A glutamine projects from a helix in the middle of this binding site, flanked by small nonpolar residues and, farther out, by charged ones. It belongs to the target, an antitoxin Xre/MbcA/ParS-like toxin-binding domain-containing protein from Dactylosporangium. The binder is a nanobody that approaches with its CDR2 and CDR3 loops. All structures here are computer models, and every binding outcome is a prediction drawn from them, not a measurement.

Target sequence: MTVGVLSTSGIDRCVALLGEELTAYIAGAASVGEFHRWRTDRVRWSQFAVRIQGAVEVADTFARANRLGAAAGWLREVGAAGVAGRSPARLLREATGDTFKRVLDSAERFTRR

Starting nanobody: QVQLVESGGGLVQAGDSLRLSCAASGLTSSISSMGWFRQAPGREREFVASIFLRSGYTYGTDSVKGRFAISRDNAKNTMYLQMNSLKPEDTAVYYCAATSSFTIDTNYDYWGQGTQVTVSS

Numbering runs sequentially along each chain, without an antibody scheme, so the glutamine is target Q53. Each candidate makes substitutions in the incumbent, the best nanobody so far, and is compared with it.

## Candidate 1

What does T58S, in CDR2, do to binding?

Result: It is predicted to weaken binding. Binder T58 rests on target G4 and hydrogen-bonds to the backbone of target V5. Serine keeps the hydroxyl but lacks the methyl group, which may help seat it, and the variant has no reliable pose. The starting design stays.

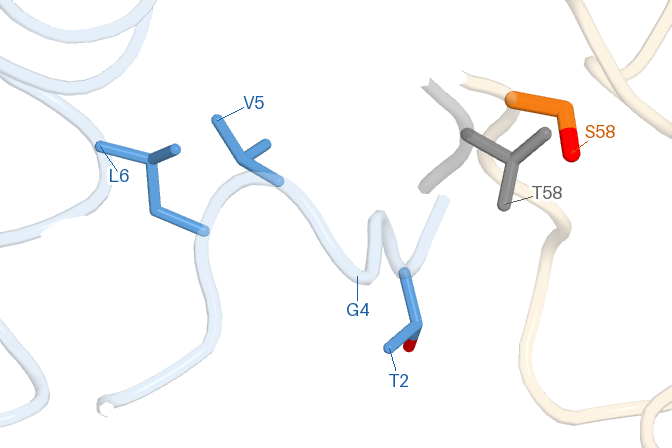
T58S near target G4, V5 and L6, with the old side chain gray, the new one orange and target residues blue. In every panel, a dashed line is a polar contact in that particular model; the text counts only contacts that most of the models share.

## Candidate 2

How does S29T/T103I, spanning CDR1 and CDR3, fare?

Result: The pair is predicted to weaken binding greatly. Binder S29 has no consistent target contact, and T103 only grazes target V50. These sparse contacts do not explain why the variant finds no dependable pose.

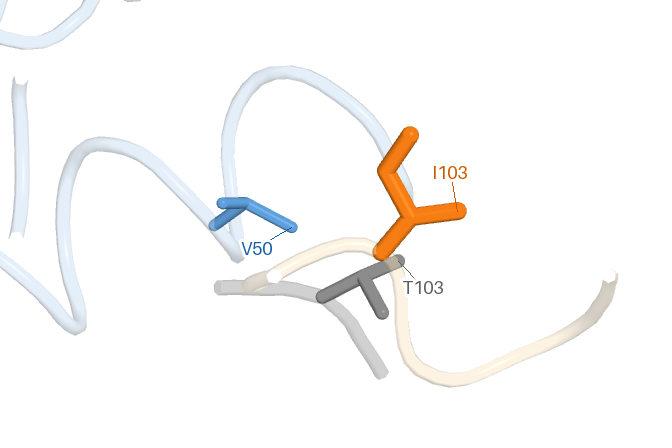
T103I near target V50, with the variant overlaid on the earlier pose.

## Candidate 3

What follows from F52V in CDR2?

Result: Much weaker binding is predicted. The ring of binder F52 lies against target Q53. Valine is also nonpolar but probably too short to cover the glutamine, and no convincing complex emerges.

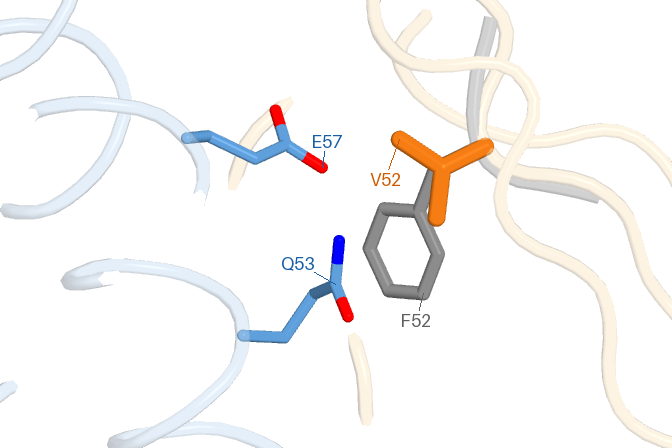
F52V near target Q53 and E57, overlaid on the earlier pose.

## Candidate 4

What happens with Y57F/I104R, in CDR2 and CDR3?

Result: Together they are predicted to weaken binding sharply. Binder Y57 hydrogen-bonds to target R13 and lies against Q53 and V56, while binder I104 covers target A49 and V50. The variant's placement is uncertain. A charge on that nonpolar patch is a plausible cause, but the substitutions cannot be judged separately.

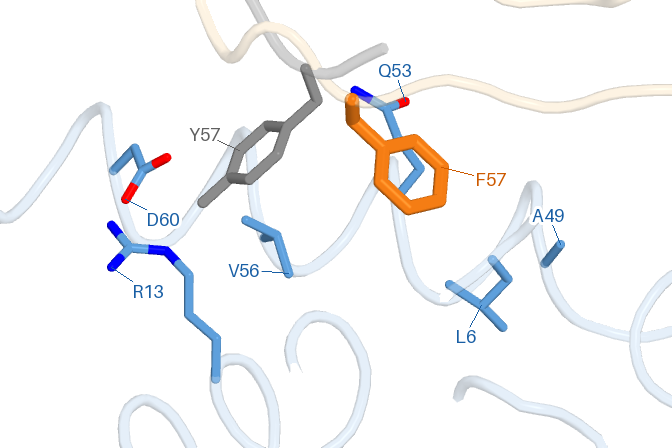
Y57F among target R13, Q53, V56 and D60.

## Candidate 5

How does Y57R compare with the incumbent?

Result: It is predicted to weaken binding severely. Arginine replaces a hydrogen-bond partner of target R13 with a like charge and removes the ring from target Q53 and V56. Repulsion may be why the model cannot place it reliably.

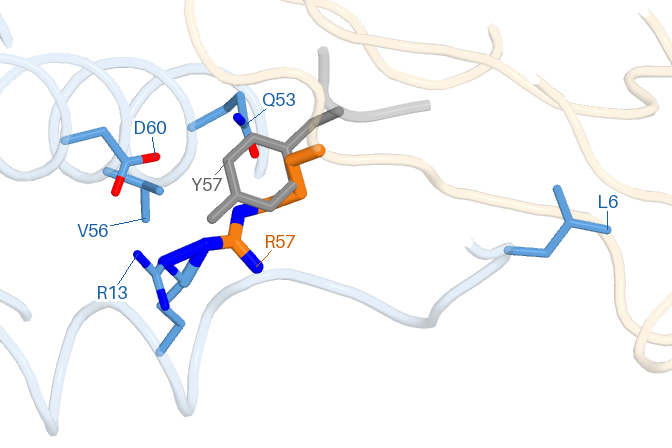
Y57R among target R13, Q53, V56 and D60.

## Candidate 6

What does Y57V do at the same position?

Result: Valine is predicted to strengthen binding, and this candidate becomes the incumbent. Binder V57 still touches target Q53 but gives up the tyrosine's contacts with target R13 and V56. The pose shifts, and binder S55 gains a backbone hydrogen bond to target R13. Binder R54 and S55 stop packing on target E108 and E57, respectively, and binder T58 loses its bond to target V5. A compact side chain may let CDR2 settle more favorably despite these losses.

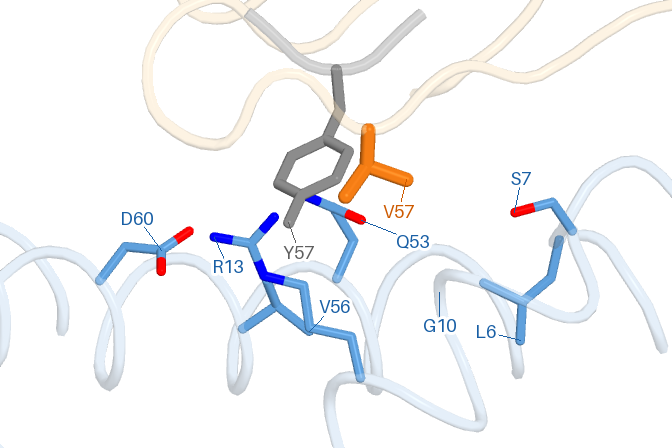
Y57V near target G10, R13, Q53 and V56.

## Candidate 7

What is the effect of F102Y in CDR3?

Result: A large weakening of binding is predicted. Binder F102 nestles among target V50, Q53, G54, E57, F100 and L104. This largely nonpolar pocket probably lacks room or a partner for the added hydroxyl, and the variant has no trustworthy pose.

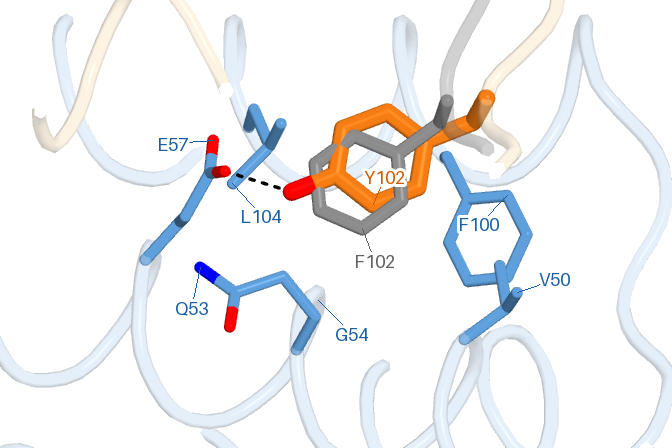
F102Y among target V50, Q53, G54, E57, F100 and L104.

## Candidate 8

How does Y59W/S101R, in CDR2 and CDR3, perform?

Result: The combination is predicted to strengthen binding, and both substitutions carry forward. Like the tyrosine, binder W59 touches target L6 and hydrogen-bonds to Q53, but its larger ring also packs against target G10, W45, A49 and Q53. Binder position 101 has no steady contact before or after. Broader packing is the likelier explanation, though neither substitution is tested alone.

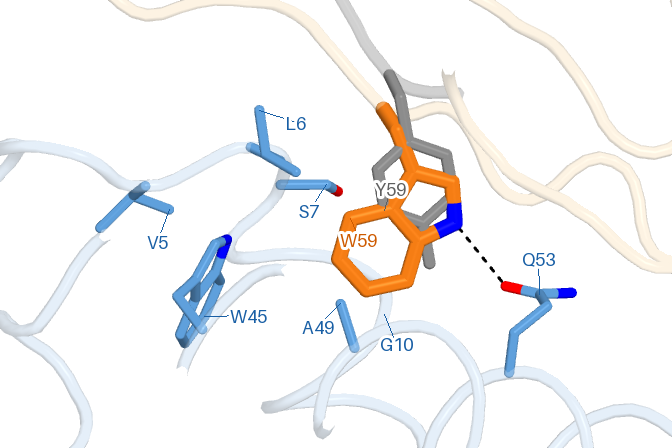
Y59W among target L6, G10, W45, A49 and Q53.

## Candidate 9

What comes of W59Y/I104L?

Result: This pair is predicted to weaken binding greatly, with no reliable pose. Returning to tyrosine probably surrenders the tryptophan's reach to target G10, W45 and A49. Leucine branches differently from isoleucine and may fit target A49 and V50 less well. Either could contribute.

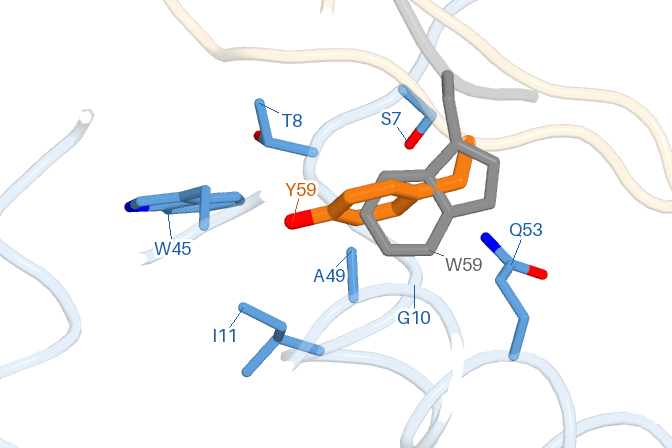
W59Y near target G10, I11, W45, A49 and Q53.

## Candidate 10

How does binding respond to F52A/D105N?

Result: Binding is predicted to weaken drastically. Alanine removes the ring lying on target Q53, while asparagine neutralizes a CDR3 residue that only brushes target S46. The complex becomes uncertain. The earlier F52V result points toward the missing ring, without clearing D105N.

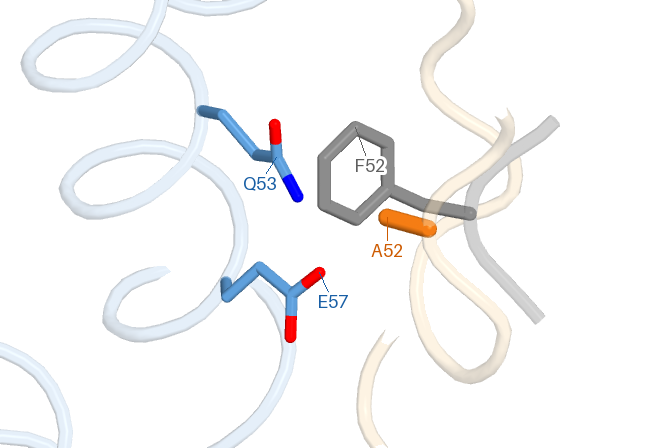
F52A near target Q53 and E57.

## Candidate 11

What does R54L/W59M, both in CDR2, bring?

Result: The prediction is far weaker binding. Binder R54 forms a salt bridge with target E108 and, despite their like charges, lies against target R64, with a backbone hydrogen bond to it. Leucine cannot form the salt bridge, and methionine lacks the broad ring that covers target W45 and A49. Both losses may matter, and no dependable pose remains.

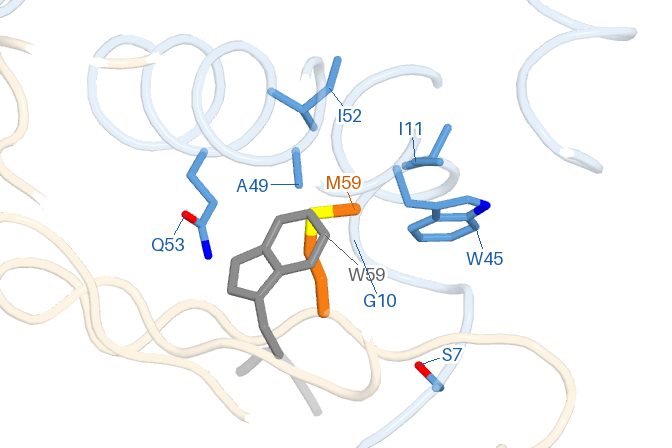
W59M near target G10, I11, W45, A49 and Q53.

## Candidate 12

Where does F52I/S55A leave binding?

Result: These CDR2 substitutions are predicted to weaken it sharply. Isoleucine takes the flat ring off target Q53, and alanine removes the hydroxyl with which binder S55 can hydrogen-bond to target E57. The model finds no secure placement, and the blame cannot be divided.

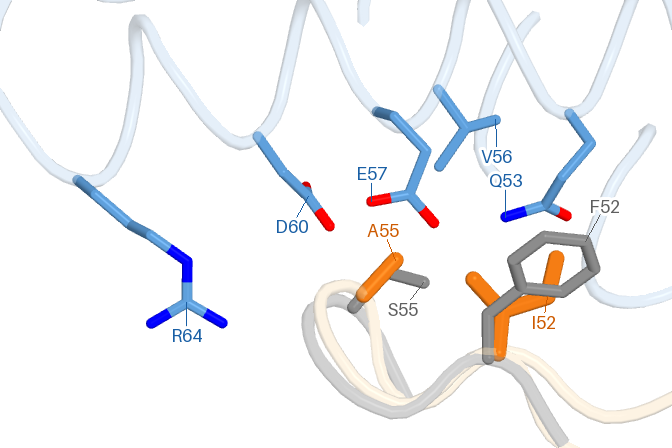
F52I/S55A near target Q53, V56, E57, D60 and R64, overlaid on the earlier pose.

## Candidate 13

What happens with T58S/W59F?

Result: Binding is predicted to weaken greatly, and the pose is uncertain. Binder T58 now only skims target S7 and S9. Phenylalanine is smaller than tryptophan and has no ring NH to offer target Q53. That may matter more, although T58S alone was already unfavorable in the starting design.

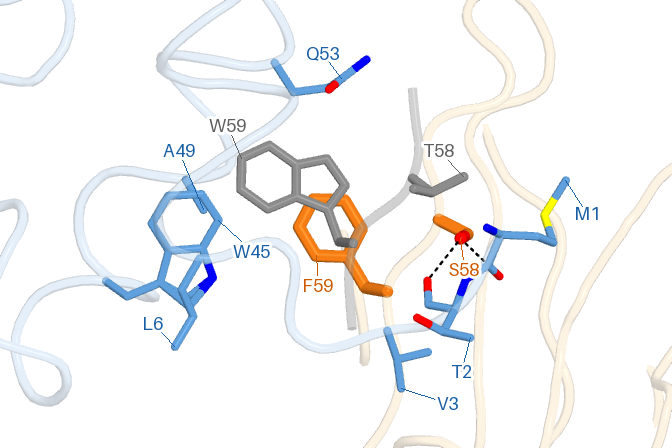
T58S/W59F near target L6, W45, A49 and Q53.

## Candidate 14

How does W59F/S100A fare?

Result: A steep weakening of binding is predicted, again without a reliable pose. Binder S100, in CDR3, has no consistent target contact. Suspicion falls on the phenylalanine, shared with the previous candidate and unable to hydrogen-bond to target Q53, though S100A could affect loop shape.

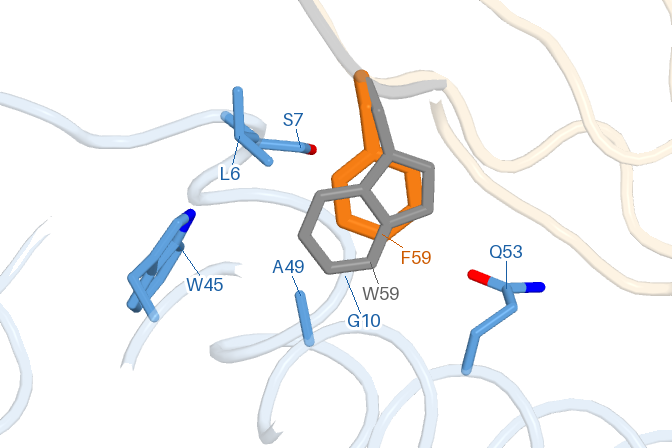
W59F near target G10, W45, A49 and Q53, overlaid on the earlier pose.

## Candidate 15

What does V57T do?

Result: Threonine is predicted to weaken binding severely. Binder V57 sits against target R13 and Q53, whereas T57, in a shifted pose, hydrogen-bonds to target E21 and touches R76. Binder S55 loses its bond to target E57, and binder W59 loses its packing on target G10 and its bond to Q53. Since threonine and valine are similar in shape, polarity is the likely problem.

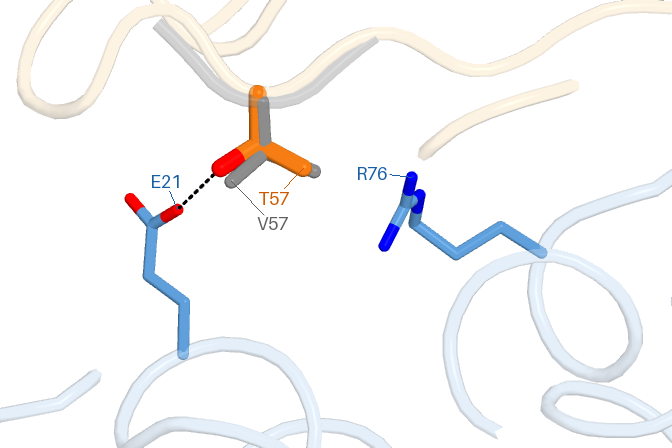
V57T near target E21 and R76, with the old binder overlaid on the new pose.

## Candidate 16

What follows from G56K/D105L, in CDR2 and CDR3?

Result: The pair is predicted to strengthen binding and becomes the incumbent. Binder L105 packs against target S46, which the aspartate only brushed, while binder position 56 still has no steady contact. Binder V57 stops packing on target R13, and binder W59 on target Q53, though its hydrogen bond remains. Replacing a charge with nonpolar contact may help, but K56 could contribute indirectly.

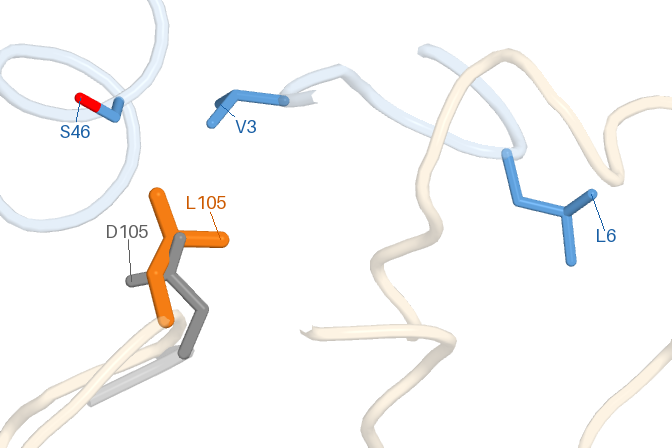
D105L near target V3, L6 and S46.

## The resulting nanobody

The best design overall carries G56K/Y57V/Y59W/S101R/D105L. It is predicted to bind far more strongly than the start, with moderate confidence in the modeled interface.

Final nanobody: QVQLVESGGGLVQAGDSLRLSCAASGLTSSISSMGWFRQAPGREREFVASIFLRSKVTWGTDSVKGRFAISRDNAKNTMYLQMNSLKPEDTAVYYCAATSRFTILTNYDYWGQGTQVTVSS

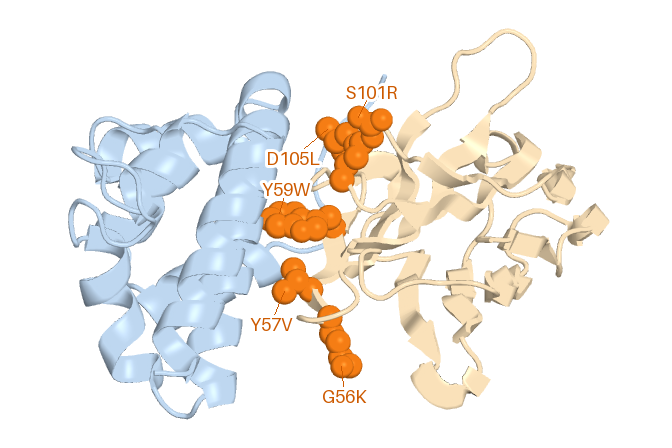
The whole final complex, with the target pale blue, the binder pale orange and side chains that differ from the start as orange spheres.

## What this target wants

The predictions favor a binder that surrounds target Q53, with F52 and a compact, nonpolar V57 packing against it, and S55 and W59 hydrogen-bonding to it. Binder W59 also spreads over target G10, I11, W45 and A49. At the polar edge, binder S55 bonds to target R13 and E57, and binder R54 reaches target T61, R64 and E108.

In CDR3, they favor nonpolar side chains: F102 in the pocket lined by target V50, G54, F100 and L104, I104 over target A49 and V50, and L105 against target S46. Support for keeping binder R54, S55 and I104, and for the new K56, W59, R101 and L105, comes only from paired substitutions.

The clearest things to avoid are valine at binder position 52, arginine or threonine at 57, and a hydroxyl on the ring at 102. Serine at 58 is also disfavored, and every candidate that replaces F52 or W59 with something smaller is predicted to bind far more weakly.